# Editing a minibinder against a Bacillales SIMPL domain-containing protein

The target is a SIMPL domain-containing protein from Bacillales.

Target sequence: MNIWAKRLGAMMLAGGLIAGGSAAVSLLQPGAEVYAADSETQNTITVTGSGEVSVKPDVAYLSLGVETSAATAKEAQAKNAASLQKLTSLLKDTWKISTANIQTSQFYVQPNYTYNDKEGQKVTGYTAYHTLRVKYQDLDKIGQLLDAASNAGANRIDNVTFTVDNPDQYQEQVITKAMADAGVKAGIIAKASGRGLGVVVNVVQNDGGYTPIVKQGEALIAHAAADSAASTSIETGELTVKTTLTVQYAMK

Starting binder: SDVDYDVEFVIYPDGVEVYDEDGNLLVIVFIPDNVDEPQFVGPKLRARYEDDGEPRFAELRLRFEFFKDENGEVRVRIEKEVIPLPPQ

Predicted starting complex, target first:
């Protein structure tokens, strides 16, 4: 592909590329001062409470790819665009997936090389890669969707990820369970100390929220489905939404 | 990594071309259709270089982040990682 910059709209590459991952090394200051607010702390119990719920996923993200090859980069790209148009028309028109739920995740063209002793590296053609990330919420129909996408030109289907669209809906449940867990632990400690458990005097949410956990097995099943098409069966598994709290109780 | 493998980026309104030091095209990356949220493209390429006169290979990992700035203009951040491959 011959791409000529006709305009000054090209993005200037600053000579300050940040190479490698940014490892923000947090140096703990030696000698950081710890305030001892001692008198009320000595009459308290501090525990960590954990709360979690197991939920079924309600959304999937599909990676649907079109890979095309040709003698020139322009031809590979043109073949790719034609196949992609069929795929996107299927998604939008037949499956009624909104444009907001269809996003390009990768689009590039790469030369294909061979190596021989006489000429070294030689270009033998070009391959265009175009991958869509598709959000889809009817999980019972994912197998049918994958089969249809494959028939429409998606010849590379990598990952299916199952998750929860709005994990905030579980916030009250996991916090309630974490507080209950903390209360049980604190009550046991108070009793073992020969004392009673008082009121909550402080709560800190340690992780700032919750993290859904996605099972890796679902992705492997979806990858295998790209070749068989006709009766794909997808199993979602369950997700864990969890939080932890540090809870301080007065001791009677 | 320990390996210096230099590339040249040529940025166009519709994408980025990547060349090696000899002017060979390595990859053409296109700007995604929708950049309302940041989009990432991560091609992995085989790179050839010489070490003490011997041919060696590395995996060249590029990561392109396409995003909109505060004025609504599409911009790109590019990261490069070179991972030496074992000799055959």
């Amino acid at each position: 592909m011959n791409i000529w910059a006709k305009r000054l709209g090209a993005m200037m590459l600053a000579g300050g590329l940040i190479a490698g991952g940014s490892a923000a090394v947090s140096l703990l200051q030696p000698g950081a001062e710890v305030y001892a607010a001692d008198s009320e702390t000595q009459n308290t119990i501090t525990v960590t409470g954990s709360g979690e719920v197991s939920v079924k996923p309600d959304v999937a993200y599909l990676s649907l790819g079109v890979e095309t090859s040709a003698a020139t980069a322009k031809e590979a790209q043109a073949k790719n665009a034609a196949s992609l148009q069929k795929l996107t028309s299927l998604l939008k028109d037949t499956w009624k997936i909104s444009t907001a739920n269809i996003q390009t995740s990768q689009f590039y063209v790469q030369p294909n090389y061979t190596y021989n002793d006489k000429e070294g590296q030689k270009v033998t053609g070009y391959t265009a890669y175009h991958t869509l990330r598709v959000k889809y919420q009817d999980l019972d129909k994912i197998g049918q969707l994958l089969d249809a996408a494959s028939n429409a030109g998606a010849n590379r289907i990598d990952n299916v990820t199952f998750t929860v669209d709005n994990p905030d809906q579980y916030q009250e449940q996991v916090i309630t369970k974490a507080m209950a867990d903390a209360g049980v632990k604190a009550g046991i400690i108070a009793k073992a100390s020969g004392r009673g458990l008082g009121v909550v005097v402080n709560v800190v949410q340690n992780d700032g929220g919750y993290t859904p956990i996605v099972k890796q097995g679902e992705a492997l099943i979806a990858h295998a489905a790209a070749d068989s098409a006709a009766s794909t069966s997808i199993e979602t598994g369950e997700l864990t939404v969890k939080t932890t709290l540090t809870v301080q109780y007065a001791m009677k | 990594s320990d390996v210096d493998y230099d590339v040249e980026f040529v940025i166009y309104p519709d994408g980025v071309e990547v060349y090696d030091e000899d002017g060979n095209l390595l990859v053409i990356v296109f700007i995604p259709d929708n950049v309302d949220e940041p989009q990432f493209v991560g091609p992995k390429l085989r790179a050839r270089y010489e070490d003490d006169g011997e041919p060696r290979f590395a995996e060249l990992r590029l990561r392109f982040e396409f995003f909109k700035d505060e004025n609504g203009e599409v911009r790109v951040r590019i990261e490069k990682e070179v991972i030496p491959l074992p000799p055959q």

All structures and outcomes here are computed, and none comes from a lab measurement.

## E17L, P32Y and K80L

Binder Pro32 sits in a loop and grazes target Thr104, while Glu17 (strand 2) and Lys80 (strand 7) have no regular partner on the target. The variant is a poorer predicted binder than the starting design, which remains the current lead. It has no reliable pose, so the contacts can't single out a cause.

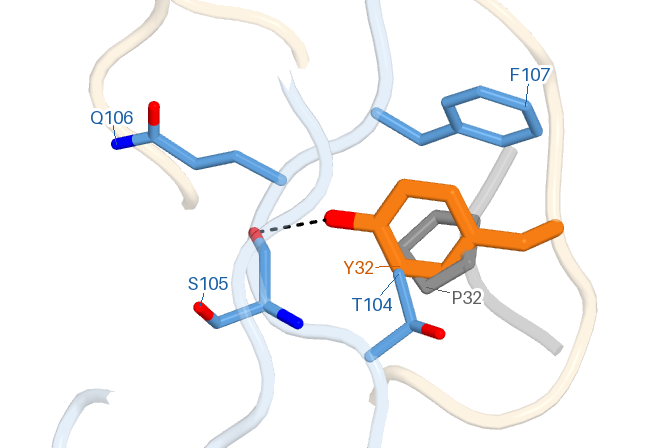
P32Y beside target Thr104 to Phe107, with the old side chain in gray, the new one in orange and target residues in blue. Only one of the repeated predictions is pictured each time, with dashes for its possible hydrogen bonds; only those that persist from model to model count as bonds in the text.

## I28V, F30P and I78V

In the binder's strand 3, Ile28 and Phe30 form backbone hydrogen bonds with target Val109 and Phe107, respectively. The Phe30 ring also rests against target Gln77 and Phe107 to Val109. Binder Ile78, in strand 7, makes no lasting contact.

Predicted binding is sharply reduced, and no dependable pose emerges. Proline is the likeliest suspect, since it lacks both the aromatic ring and the backbone NH used in strand pairing, but it isn't isolated here.

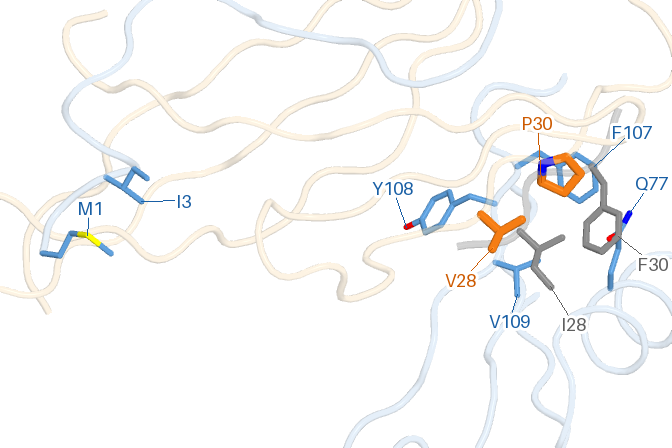
F30P and I28V, with target Gln77 and Phe107 to Val109.

## E17D, D33E and R75M

Of these binder residues, only Asp33 reaches the target, brushing Thr104 from its loop; Glu17 and Arg75 (strand 7) stay clear. Predicted binding is essentially unchanged, so the lead stands. The pose moves and none of the new residues holds a contact, suggesting that the light touch matters little.

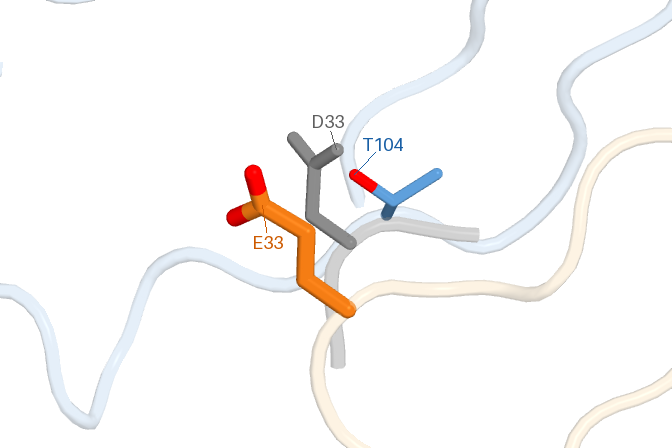
D33E next to target Thr104.

## F30A

This edit alone removes the binder ring lying against target Gln77 and Phe107 to Val109. The variant scores far below the current lead and has no trustworthy pose. Alanine can still make backbone hydrogen bonds, so the side chain's packing appears to be what is missed.

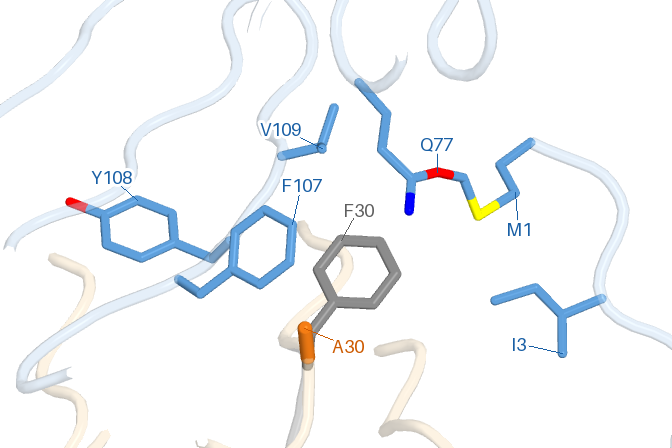
F30A laid onto the earlier design's pose, with target Gln77 and Phe107 to Val109.

## F9Y, F30Q and D33I

Binder Phe30, with its ring against the target, changes along with Asp33, which skims target Thr104, and Phe9, which has no steady contact from strand 1. Together the edits are expected to reduce affinity greatly. The pose is uncertain. Polar glutamine probably replaces the ring poorly, though the other edits may contribute.

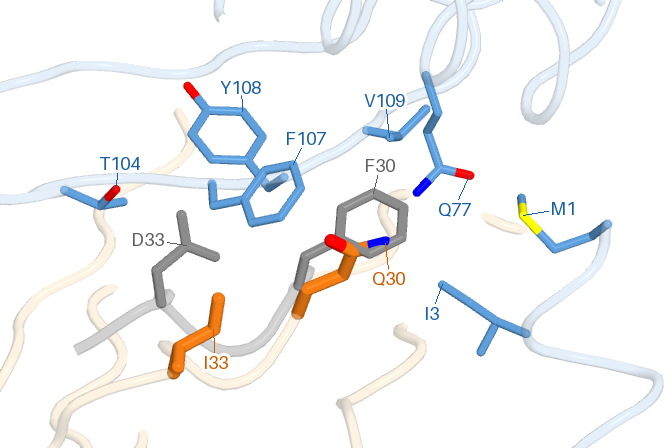
F30Q and D33I, with target Gln77, Thr104 and Phe107 to Val109.

## V27I

Binder Val27, in strand 3, leans on target Tyr108. The variant scores level with the current lead and isn't kept. Ile27 holds Tyr108 and also reaches target Gln110, so there seems to be room for another carbon but little reward for it.

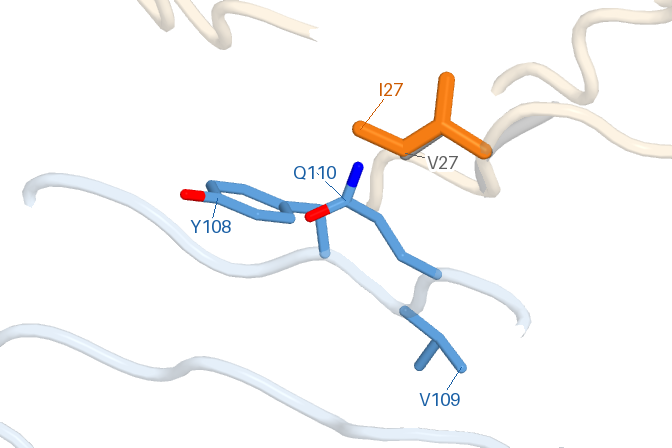
V27I beside target Tyr108, Val109 and Gln110.

## Y12L

Tyr12, in the binder's strand 1, has no consistent target contact. Predicted binding stays about the same. The pose changes, but leucine finds no partner either, so the aromatic ring looks dispensable.

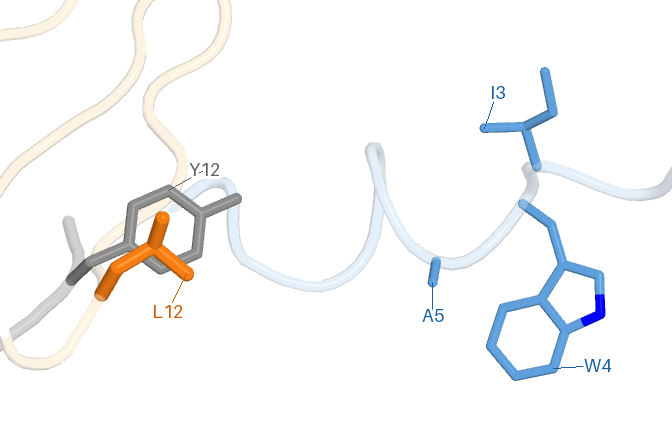
Y12L near target Ile3, Trp4 and Ala5.

## I11L

Neighboring binder Ile11 also lacks a regular contact. Swapping it for its isomer leaves expected affinity much as it was. Leu11 stays off the target despite a shift in pose, which fits a conservative change outside the interface.

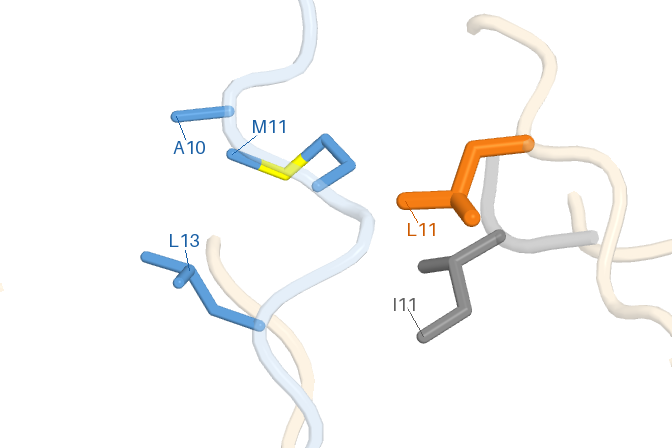
I11L near target Ala10, Met11 and Leu13.

## F30W, V76A and K80Y

The binder ring that meets target Gln77 and Phe107 grows, while two strand 7 residues without stable contacts, Val76 and Lys80, also change. This is a much poorer predicted binder, with no convincing pose. Tryptophan may be too bulky for the site, although the strand 7 edits could share the blame.

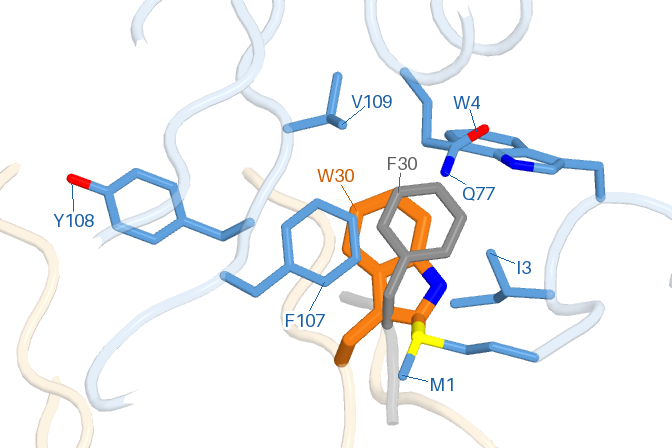
F30W with target Gln77 and Phe107 to Val109.

## E17A

Binder Glu17 has no persistent partner on the target. Removing its charge makes no real difference to predicted binding, and the lead stays. Ala17 makes no contact either. In the shifted pose, binder Asp33 gains a backbone hydrogen bond with target Thr104, without evident benefit.

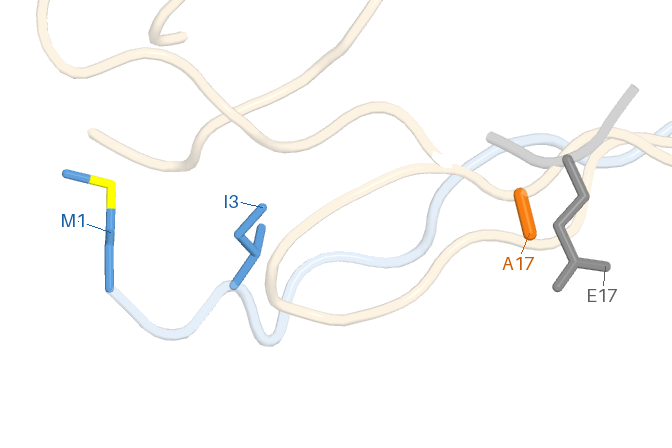
E17A near target Met1 and Ile3.

## I28A, Q39R and V41Q

Binder Ile28 pairs through its backbone with target Val109. In the binder's strand 4, Gln39 grazes target Gln103 and Thr104, and Val41 sits against Gln106 and Tyr108.

The variant scores below the current lead. Ala28 keeps the backbone bond, Arg39 has no steady contact, and Gln41 only brushes Gln106. The pose shifts, bringing binder Phe40 onto Gln106 and Tyr108. Losing valine's compact, nonpolar fit is a plausible cause, though untested alone.

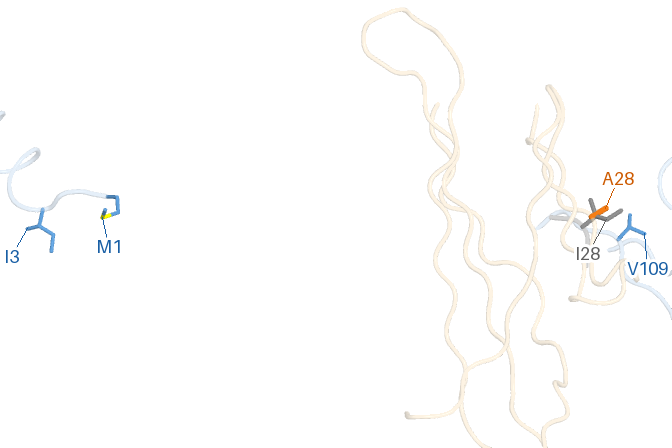
I28A with target Met1, Ile3 and Val109.

## F30R

A long, charged side chain replaces the binder ring that lies against target Gln77 and Phe107. Predicted binding is heavily reduced, with no reliable pose. Taken with the alanine, proline, glutamine and tryptophan variants, this suggests that the site needs phenylalanine's particular size and flat, nonpolar shape.

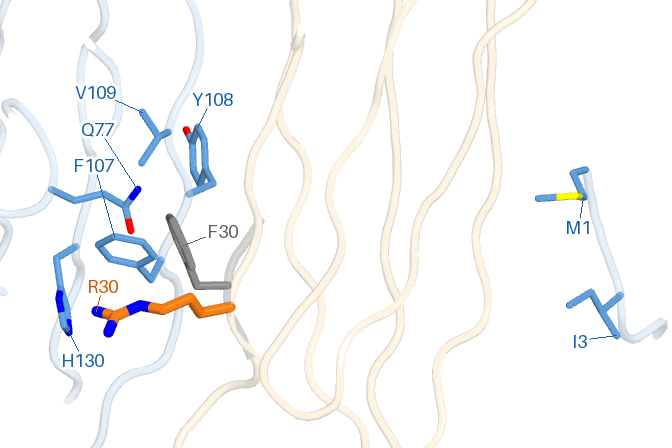
F30R with target Gln77, Phe107 to Val109 and His130.

## F9T

Binder Phe9, in strand 1, holds no regular contact with the target. The variant is a better predicted binder and becomes the current lead. Thr9 makes no contact either, so the contacts don't explain the gain. Threonine suits β-strands and might help through the binder's own fold.

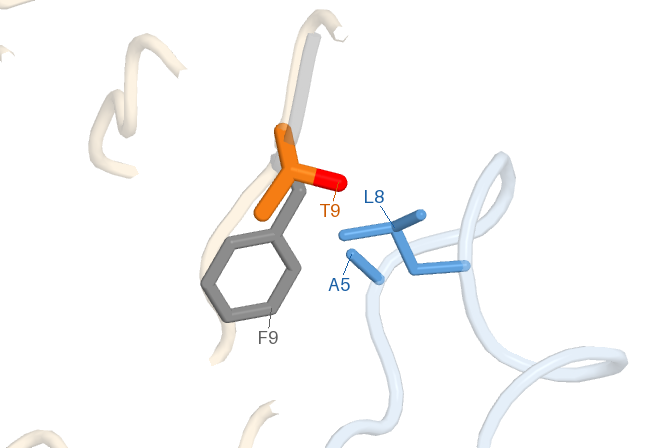
F9T near target Ala5 and Leu8, with the old binder laid onto the new pose.

## K80V

In the lead, now carrying F9T, binder Lys80 has no lasting target contact. The edit is expected to reduce affinity and is dropped.

Val80 also stays off the target, so the effect looks indirect. Binder Val27 loses target Gln110 and Val41 loses Gln106, while binder Tyr12 picks up target Arg7 and Phe40 picks up Gln106. The new contacts apparently don't make up for the old.

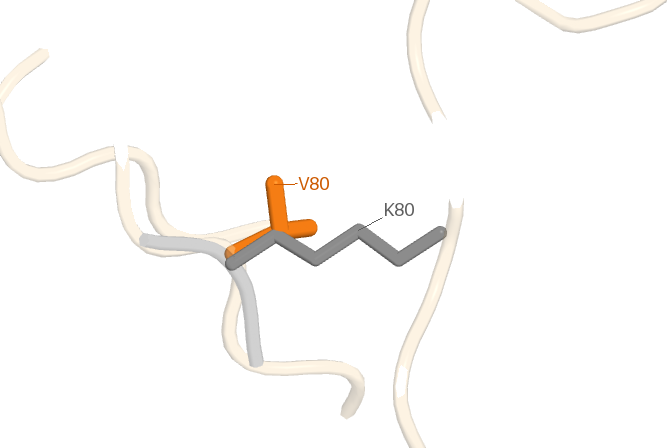
K80V with the old binder laid onto the new pose and no target residue close enough to draw.

## R75I

Binder Arg75, in strand 7, has no regular partner on the target. Predicted binding is about the same with isoleucine, so the lead is retained. The pose moves, but Ile75 stays clear too. As with the earlier methionine, losing this charge seems to matter little.

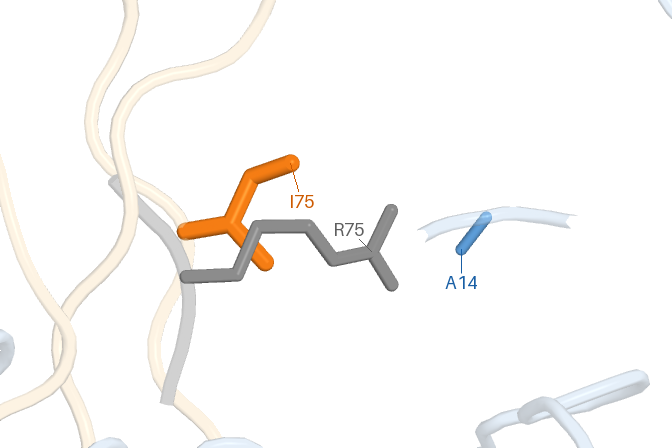
R75I near target Ala14.

## Q39R, G42H and K80V

Binder Gly42, in a loop, lightly touches target Gln106; Gln39 and Lys80 have no steady contacts in the current lead. Predicted binding is improved, and all three edits join F9T in the new lead.

The backbone of His42 hydrogen-bonds to Gln106, while Arg39 grazes target Gln103 and Val80 grazes target Arg7. The pose shifts, settling binder Pro32 against target Ser105 and binder Asp33 against Gln103. Fuller coverage of this end of the target strand may explain the gain. No single edit can be credited, and both K80V and Q39R have appeared in poorer variants.

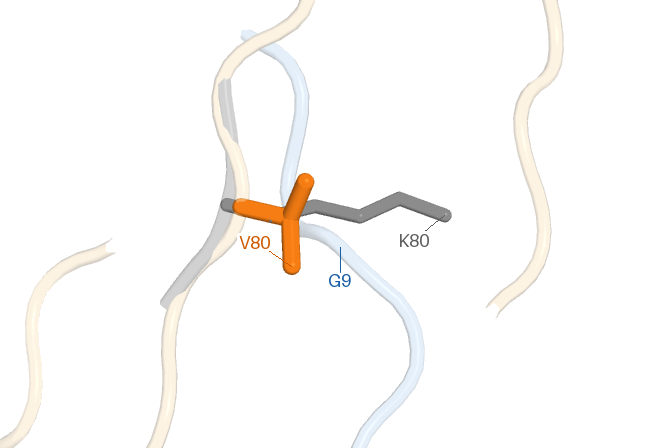
K80V near target Gly9, with the old binder laid onto the new pose.

## K44E

Lys44, in the binder's strand 5, hydrogen-bonds through its backbone to target Gln110. The charge reversal gives a poorer predicted binder and isn't kept. In the shifted pose, Glu44 only skims Gln110. Glutamate has the same backbone as lysine, so the bond is probably lost through repositioning.

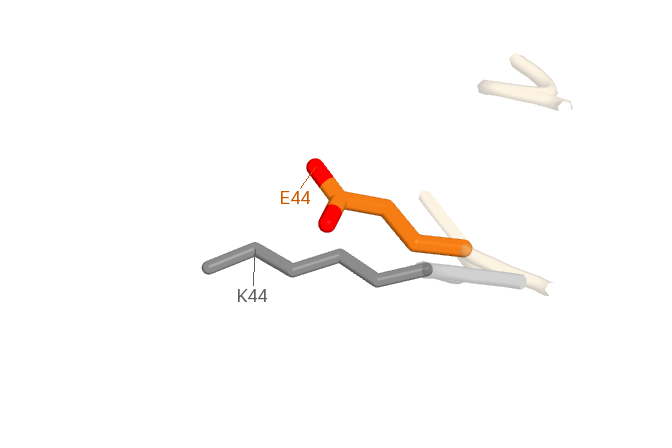
K44E, with no target residue close enough to draw.

## Y5F, K44E and A58F

Binder Lys44, with its backbone bond to target Gln110, changes alongside Tyr5 (in a loop) and Ala58 (strand 6), neither of which holds a contact. The variant scores on a par with the current lead, which stays.

Here Glu44 keeps the bond, and neither new phenylalanine engages the target. As the pose shifts, binder Arg48 gains a backbone hydrogen bond to target Gln121, and binder Phe57 leaves target Tyr115. The companion edits may offset K44E by favoring a pose that preserves its bond.

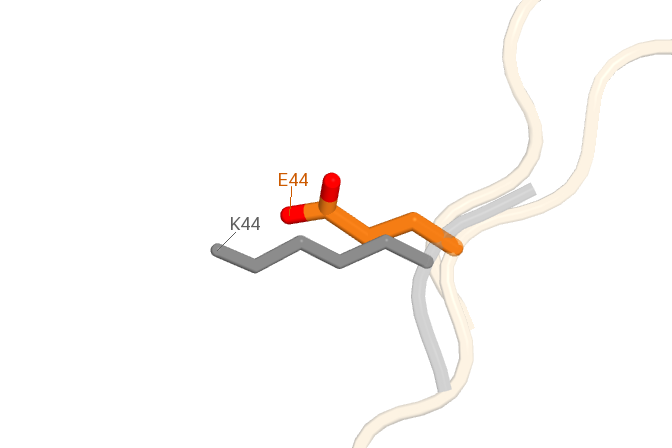
K44E in the three-edit variant, with no target residue near enough to show.

## The final design

The best design carries F9T, Q39R, G42H and K80V. It is a far better predicted binder than the start, with a confidently modelled interface.

Final binder: SDVDYDVETVIYPDGVEVYDEDGNLLVIVFIPDNVDEPRFVHPKLRARYEDDGEPRFAELRLRFEFFKDENGEVRVRIEVEVIPLPPQ

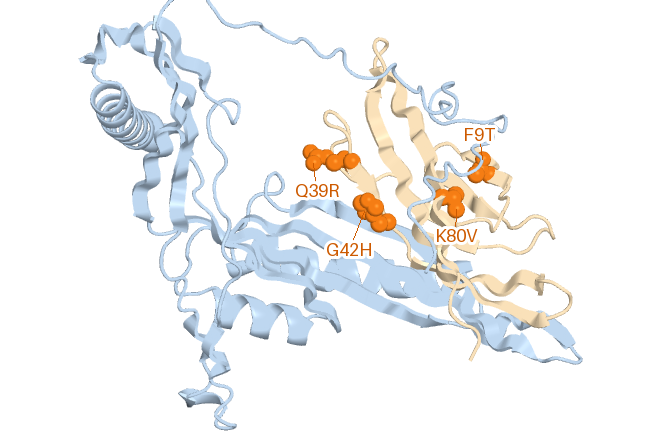
The whole final complex, with the target in pale blue, the binder in pale orange and side chains that differ from the start as orange spheres.

## What this target wants from a binder

The predictions favor a binder strand that pairs with the target's, with binder Ile28 and Phe30 making backbone hydrogen bonds to target Val109 and Phe107. Keep phenylalanine at position 30, against target Gln77 and Phe107: every variant replacing it is predicted to bind far more weakly.

Target Tyr108 is covered by compact, nonpolar side chains from binder Val27, Val29, Val41 and Pro43. Isoleucine is tolerated at 27, while polar glutamine at 41 looks unfavorable.

Around this core, binder Pro32 and Asp33 meet target Gln103 to Ser105, and the backbones of His42 and Lys44 bond to target Gln106 and Gln110. Avoid glutamate at 44 on its own. Further out, binder Leu25 meets target Pro111 and Tyr113, Arg48 and Phe57 rest on target Tyr115, and Asp4 forms a salt bridge with target Arg7; these contacts aren't tested by direct edits.

Away from the interface, the predictions favor threonine over phenylalanine at binder position 9, support Val80 only alongside Arg39 and His42, and are indifferent to the single edits tried at 11, 12, 17 and 75.